Mutating a minibinder against a Saprospiraceae single-stranded DNA-binding protein

The target is a single-stranded DNA-binding protein from a Saprospiraceae bacterium, possibly one domain of it, and the binder has 92 residues. All structures and binding outcomes here are computed predictions, with no assay behind them.

Target sequence: MVSFKNKVQLIGYIGQEVQLRKLNNGTSVATISLATNNSYKKANGEVVKTTDWHTLIAWGRTAELFHELTGKGKQVAICGQLRYNTYNDKNGKPQRTTQIFVQEFLVLSPADKHSSK

Starting design: DDYFELSKEDKREVKDAIRDILENHIDEIDFDPENGYAQFLFDFKGRTYNASLERDRKADSGGRMSVLVALLNKKGRIVFARAFEVDIDDDD

Here is the predicted structure of the unmutated complex.
Amino acid sequence: MVSFKNKVQLIGYIGQEVQLRKLNNGTSVATISLATNNSYKKANGEVVKTTDWHTLIAWGRTAELFHELTGKGKQVAICGQLRYNTYNDKNGKPQRTTQIFVQEFLVLSPADKHSSK
Amino acid sequence: DDYFELSKEDKREVKDAIRDILENHIDEIDFDPENGYAQFLFDFKGRTYNASLERDRKADSGGRMSVLVALLNKKGRIVFARAFEVDIDDDD
Repeated sequence: MVSFKNKVQLIGYIGQEVQLRKLNNGTSVATISLATNNSYKKANGEVVKTTDWHTLIAWGRTAELFHELTGKGKQVAICGQLRYNTYNDKNGKPQRTTQIFVQEFLVLSPADKHSSK
Repeated sequence: DDYFELSKEDKREVKDAIRDILENHIDEIDFDPENGYAQFLFDFKGRTYNASLERDRKADSGGRMSVLVALLNKKGRIVFARAFEVDIDDDD
């Protein structure tokens, strides 16, 4: 278990096909795009809906399971660590990348069944 | 748009550059003590990539450290991935 200093939990939907790569030593790495949906109501009763997109990275067996058990549109719960990189681009403008290193996940969507096809 | 695959030649150059960084600067990489995760920025031919790393402590042997590296472009897609073994305490 990670410390309370850097722990993130998200529940959301996978937005793109999981990208899986196998390394020369046989281990795997995956990137996952995860959408979290939010809504709130304004004082006038209007409902506002927003979506946040998160880049997840997983290694080893976790990466393989993500690719095998999930796909676009599946709902998952994840636990991991939040990491940032900051750099200046060629024009001197500051840029920031954010990633979540996945430690655990749980599939919340039902499994697809073959009988309907 | 920064997405594109690396050529075979570029992958070879990237591999050599990353190996050099690992062999000469491994002590400067801030691996998470619990999970073995790390990252750094990697510039190559005018583009900046996120190098996401995992140290595979179970694959360590004989004074060599095993480090897994994936380079991600700005869209979060992997354009290069490779395992490296790096000498840490011994002459070859």

The binder lays four strands against a target surface that is itself mostly strands. On strand 1, binder Tyr37 packs against target Trp59 and Phe101, and binder Gln39 against target Arg83 and Asn85. Strand 2 hydrogen-bonds to target Gln99. Strand 3 brings binder Leu68, Ala70 and Leu72 onto target Leu23, Thr27, Val29, Thr31 and Trp59. The following loop rests along target Gln19 to Arg21, and strand 4 runs past target Leu23 to Asn25.

Each candidate carries one mutation in the binder and is compared with the parent sequence, the best design up to that point.

1. Ala81→Met, on strand 4, makes predicted affinity fall sharply. The alanine rests against target Leu23, whereas the methionine candidate cannot be placed on the target with confidence. Methionine is nonpolar like the leucine it would face, so the likely difficulty is its length. The parent sequence stays.

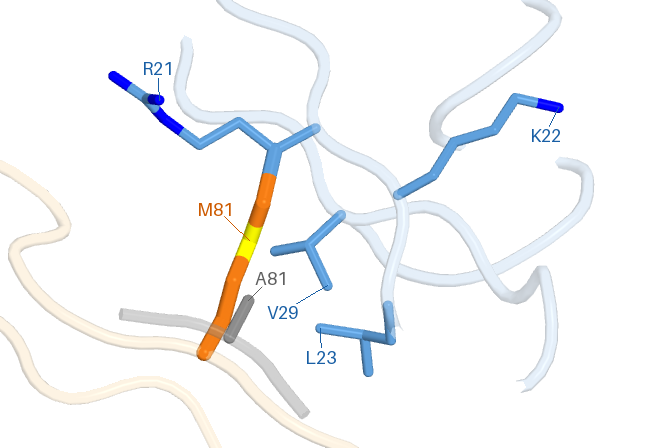
Ala81→Met near target Arg21, Lys22, Leu23 and Val29, with the old side chain gray, the new one orange and target residues blue. The close-ups each come from a single predicted structure, whose polar contacts are dashed; only those that persist from model to model count as bonds in the text.

2. Leu68→Ile, on strand 3, is predicted to be very harmful and is dropped. The leucine fits against target Leu23, Thr27 and Trp59, but its isomer yields no reliable complex. Isoleucine has the same volume and branches closer to the backbone, which suggests that this site depends on shape as well as hydrophobicity.

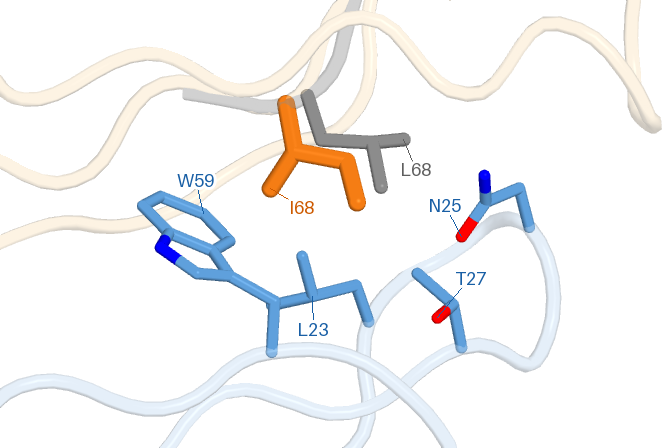
Leu68→Ile beside target Leu23, Asn25, Thr27 and Trp59.

3. With Ala38→Asp, on strand 1, predicted affinity is essentially unchanged. The alanine only grazes target Arg83 and Phe101, while the aspartate forms a salt bridge with that arginine. The attraction may merely repay the cost of stripping water from the charged groups. The mutation is not kept.

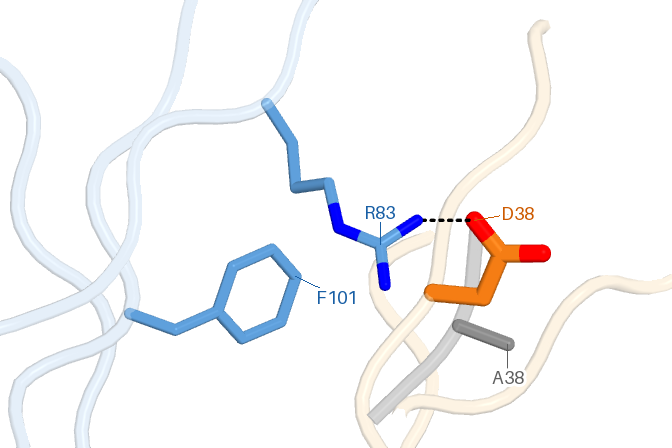
Ala38→Asp with target Arg83 and Phe101.

4. Leu53→Tyr, on strand 2, is predicted to be harmful and is set aside. The leucine brushes target Trp59 and Phe101, and the tyrosine makes no consistent contact with the target. Binder Tyr37 also loses its packing on target Trp59 and its hydrogen bond to the backbone of target Val102. The bulky ring may act indirectly, by disturbing neighboring binder residues.

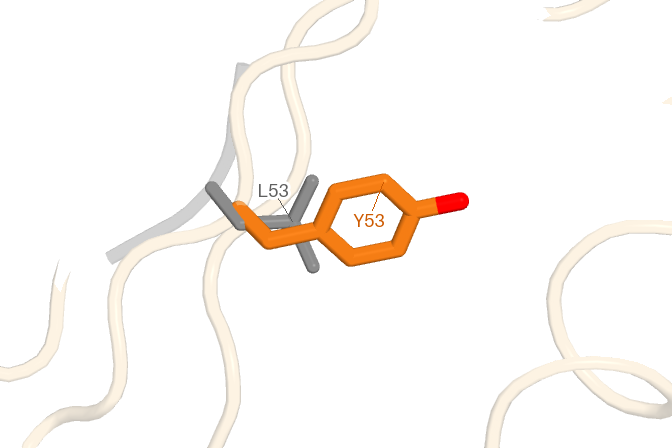
Leu53→Tyr, with the old binder laid onto the new pose and no target residue near enough to draw.

5. Predicted affinity falls steeply with Ala70→Lys, on strand 3. The alanine's methyl group sits against target Val29 and Trp59, and with lysine the binder's placement becomes uncertain. A close, nonpolar contact probably cannot accommodate a larger side chain with a polar end. Alanine remains.

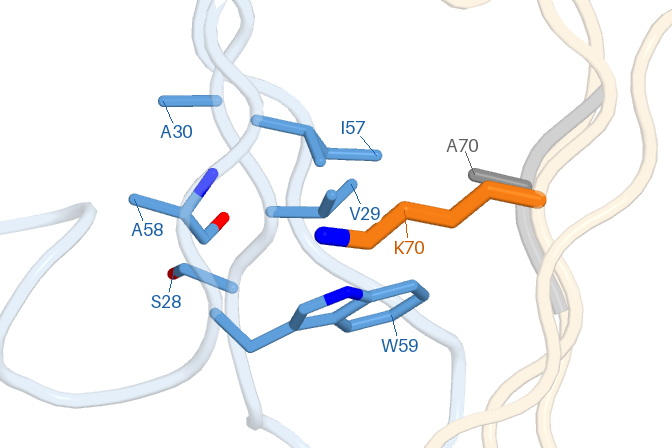
Ala70→Lys, laid onto the earlier design's pose, among target Ser28, Val29, Ala30, Ile57, Ala58 and Trp59.

6. Arg82→Asp, on strand 4, lowers predicted affinity and is discarded. The arginine packs on target Asn24, whereas the aspartate hardly reaches Asn24 or Leu23, and the binder shifts on the target. Binder Glu54 gains a salt bridge to target Arg83, but the hydrogen bonds from binder Asp32 to target Gln81 and from binder Asn35 to target Gln103 disappear, as does binder Tyr37's packing on target Trp59. Either the shorter side chain or the reversed charge could be responsible.

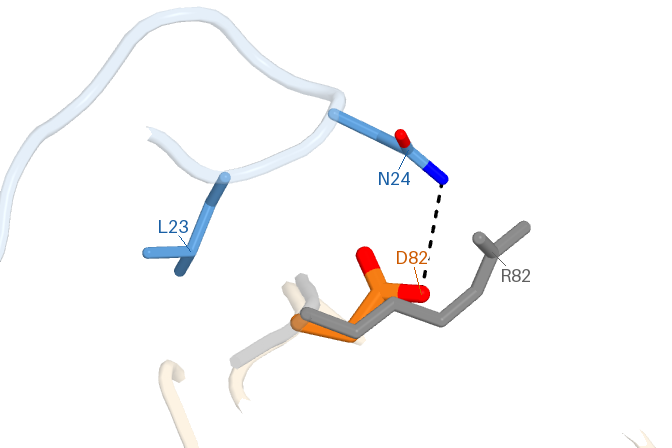
Arg82→Asp next to target Leu23 and Asn24.

7. Ala83→Leu, also on strand 4, is predicted to be harmful, so the parent sequence stands. Both residues hydrogen-bond through their backbone to target Asn24 and pack on target Asn25. Elsewhere, binder Asn50 gains a hydrogen bond to target Asn85, and binder Asn35 loses its bond to target Gln103. These contacts do not clearly explain the fall, though a polar loop offers leucine little hydrophobic reward.

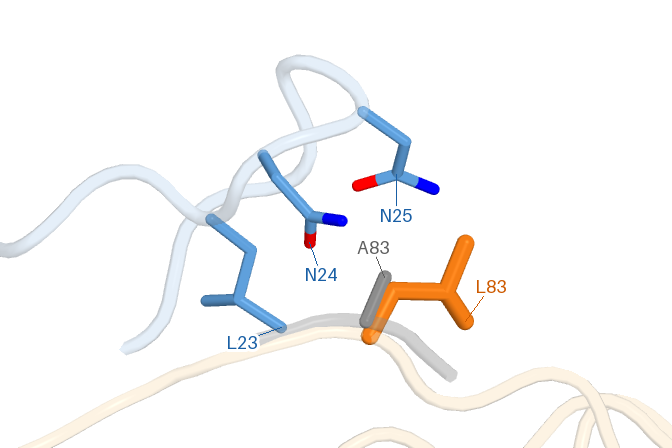
Ala83→Leu alongside target Leu23, Asn24 and Asn25.

8. Predicted affinity falls with Leu72→Ala, on strand 3. The leucine packs against target Thr31, but the alanine gives up that contact and only skims target Gln99. The bond from binder Asn35 to target Gln103 is lost as well. Shortening the side chain probably leaves a gap in the interface, and leucine is retained.

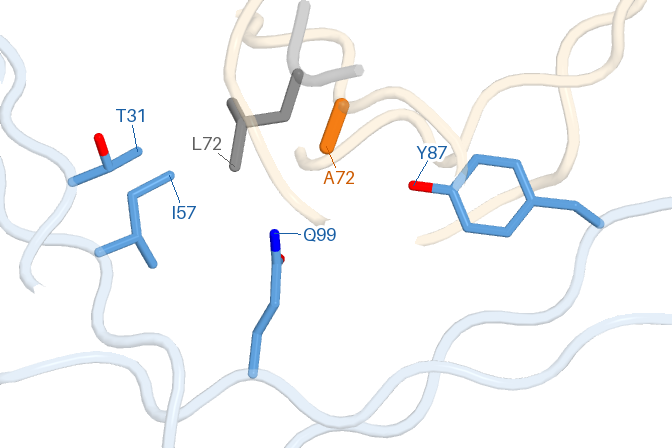
Leu72→Ala with target Thr31, Ile57, Tyr87 and Gln99.

9. With Gln39→Ser, on strand 1, predicted affinity rises. The glutamine packs on target Arg83 and Asn85 and hydrogen-bonds to the latter, while serine keeps just the hydrogen bonding. Binder Tyr3 now packs on target Gln19, and binder Arg77 bonds to the backbone of target Glu17. Less favorably, binder Lys11 approaches the like-charged target Arg21, and binder Asn35 loses its bond to target Gln103. A shorter polar side chain may let the surfaces settle together more easily. This candidate becomes the parent sequence.

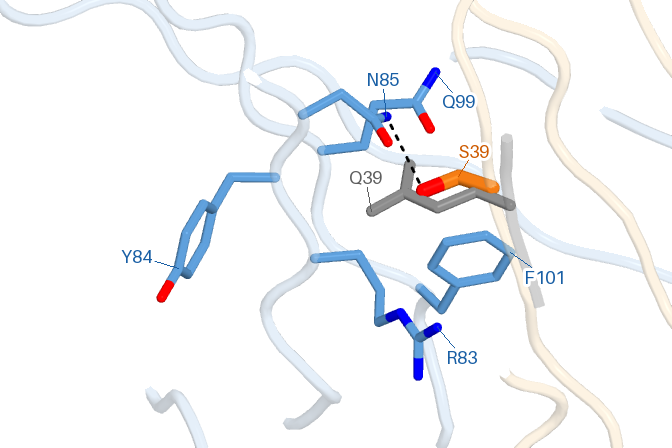
Gln39→Ser near target Arg83, Tyr84, Asn85, Gln99 and Phe101.

10. Ile78→Tyr, in the loop between strands 3 and 4, is predicted to be severely harmful. The isoleucine nestles among target Gln19, Arg21, Val29, Ala30 and Thr31, with its backbone hydrogen-bonded to Gln19 and Arg21. No dependable binding arrangement emerges for tyrosine, whose long, flat ring probably overfills the site. The parent sequence keeps isoleucine.

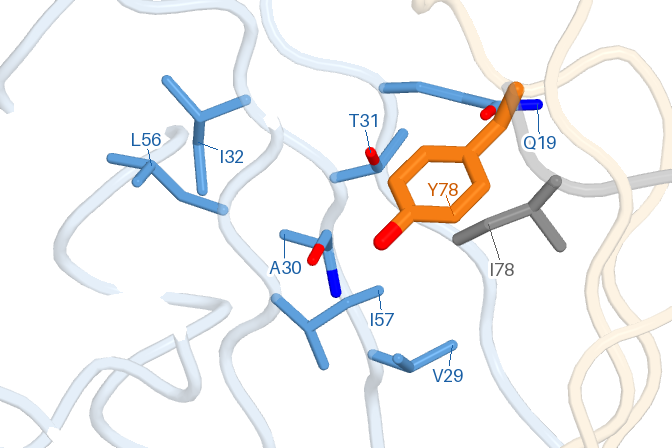
Ile78→Tyr, laid onto the earlier design's pose, among target Gln19, Val29, Ala30, Thr31, Ile32, Leu56 and Ile57.

11. Leu53→Phe, on strand 2, brings a large fall in predicted affinity and is rejected. The leucine lightly touches target Trp59 and Phe101, and the phenylalanine grazes only Phe101. Binder Asn35 gains a hydrogen bond to target Gln81, but the contacts of binder Tyr3 with target Gln19 and binder Arg77 with target Glu17 vanish, along with the bond from binder Asp30's backbone to target Arg83. Since phenylalanine lacks tyrosine's hydroxyl, the ring itself seems to be the problem.

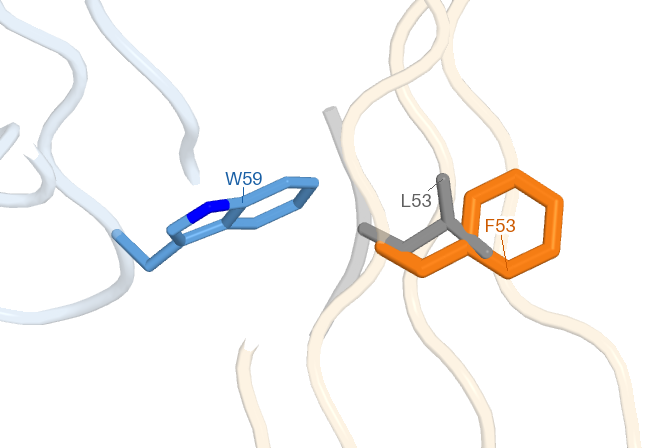
Leu53→Phe with target Trp59.

12. Leu53→Tyr, now made in the parent sequence carrying Ser39, is predicted to be very harmful. The tyrosine again finds no lasting target contact. Binder Asp30 loses its salt bridge to target Arg83, binder Ser52 its packing on target Phe101, and binder Tyr3 its contact with target Gln19. A residue at the margin of the interface can apparently govern how others meet the target. Leucine stays.

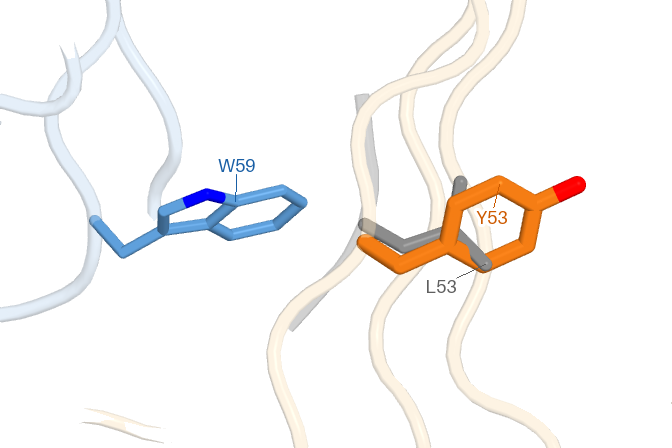
Leu53→Tyr with target Trp59.

13. Predicted affinity drops sharply with Val69→Phe, on strand 3, and the candidate is discarded. Old and new side chains alike make only glancing contact with target Leu23 and Trp59. Binder Tyr37 gains packing on target Arg83, but binder Asp30 loses its salt bridge and backbone hydrogen bond to that arginine, and binder Asp32 its bond to target Gln81. Side chains alternate faces along a strand, so the ring probably points into the binder and distorts it.

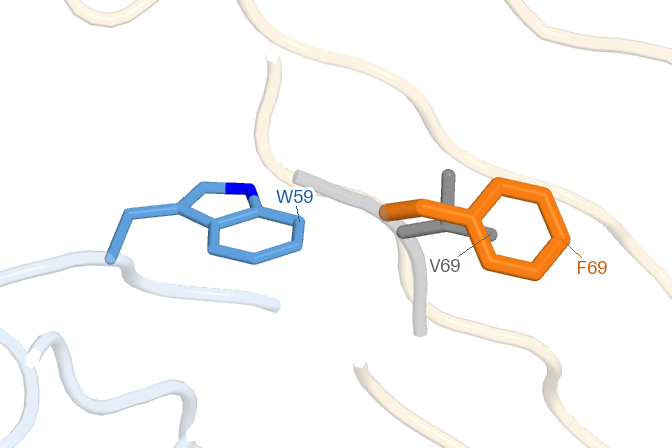
Val69→Phe with target Trp59.

14. Ala81→Arg, on strand 4, is predicted to be strongly harmful. In place of alanine's contact with target Leu23, there is no trustworthy model of the complex. Charged arginine and neutral methionine thus fare alike, pointing to lack of room as the common cause. Alanine is kept.

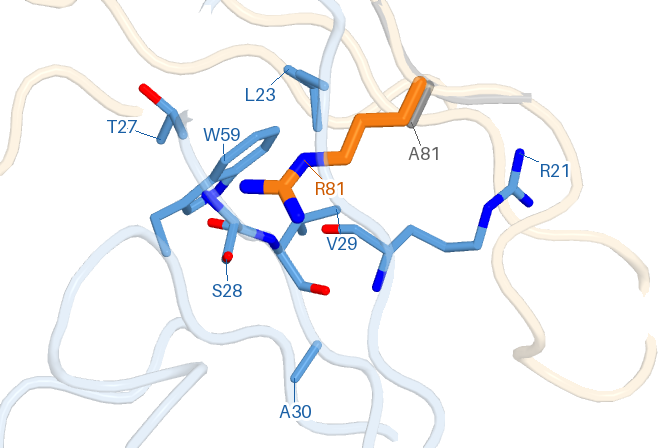
Ala81→Arg, laid onto the earlier design's pose, near target Arg21, Leu23, Thr27, Ser28, Val29, Ala30 and Trp59.

15. Arg82→Lys, on strand 4, is predicted to be harmless, though no improvement. The arginine's packing on target Asn24 gives way to faint contact with Leu23 and Asn24, and binder Tyr3 leaves target Gln19. Aspartate is similarly out of reach yet fares worse, so positive charge or length may matter more than the packing. The parent sequence is unchanged.

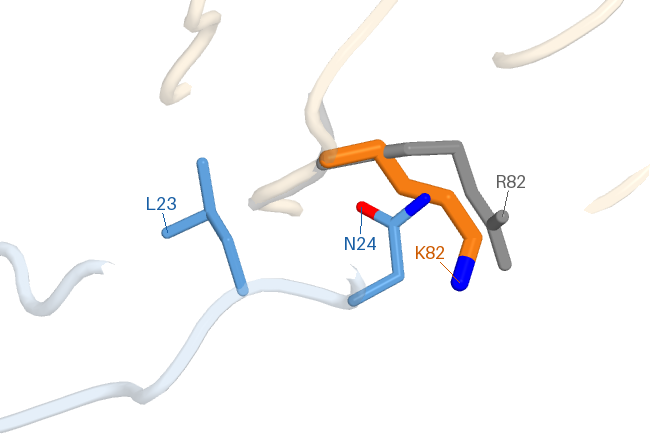
Arg82→Lys next to target Leu23 and Asn24.

16. Ala70→Ser, on strand 3, makes predicted affinity fall a long way and is not adopted. Serine adds only a hydroxyl to the methyl group facing target Val29 and Trp59, yet the binder no longer docks convincingly. Burying a polar group without a partner is costly, which could account for both serine and lysine, although even this little extra bulk may contribute.

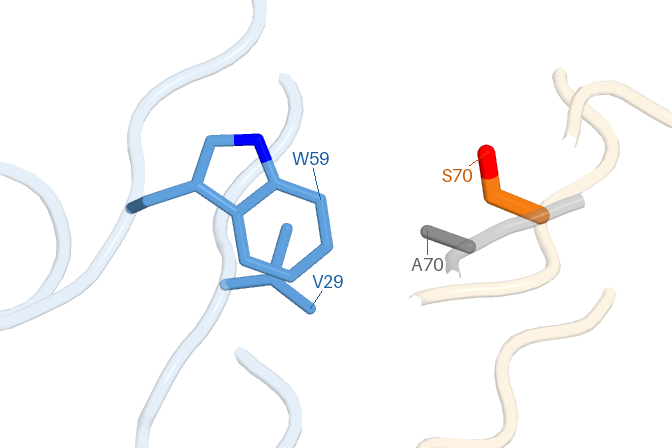
Ala70→Ser, laid onto the earlier design's pose, against target Val29 and Trp59.

17. Tyr37→Trp, on strand 1, is predicted to be helpful. The tyrosine packs on target Trp59 and Phe101. The tryptophan leaves Trp59, spreads across target Gln81, Phe101, Val102 and Gln103, and hydrogen-bonds through its backbone to target Arg83. Its broader ring probably covers enough surface to outweigh that loss and the departure of binder Tyr3 from target Gln19. This candidate becomes the parent sequence.

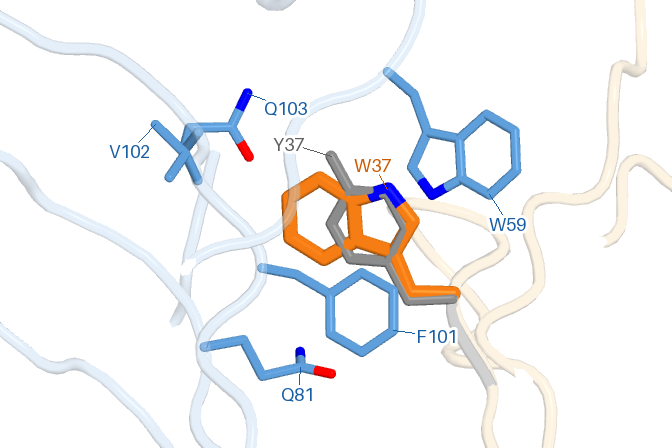
Tyr37→Trp with target Trp59, Gln81, Phe101, Val102 and Gln103.

The best design overall is Gln39→Ser/Tyr37→Trp. Its interface is modelled with confidence, and its predicted affinity is far above that of the starting design.

Final design: DDYFELSKEDKREVKDAIRDILENHIDEIDFDPENGWASFLFDFKGRTYNASLERDRKADSGGRMSVLVALLNKKGRIVFARAFEVDIDDDD

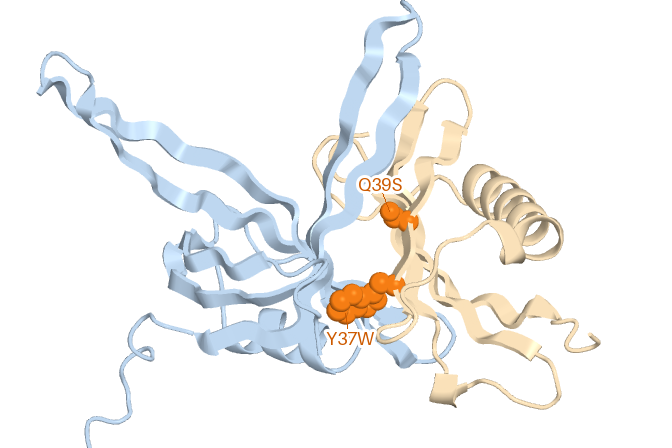
The final complex, with the target pale blue, the binder pale orange and the mutated side chains, Trp37 and Ser39, as orange spheres.

Against this target, the predictions favor a closely fitted nonpolar center around target Leu23, Val29, Thr31 and Trp59. The binder supplies it with leucine at 68 and 72, alanine at 70 and 81, and isoleucine at 78, whose backbone also bonds to the target. On strand 1, they favor a broad aromatic residue at 37, over target Phe101 to Gln103, and a small polar residue at 39, bonded to target Asn85. Position 82 does best with a long, positively charged side chain, and 83 does better with alanine than leucine.

The predictions argue against long side chains at binder position 81, polar ones at 70, isoleucine at 68 and trimming Leu72. They also disfavor aromatic rings at 53, 69 and 78, and aspartate at 82. An added salt bridge from position 38 brings no predicted gain, suggesting that fit matters more here than simply adding contacts.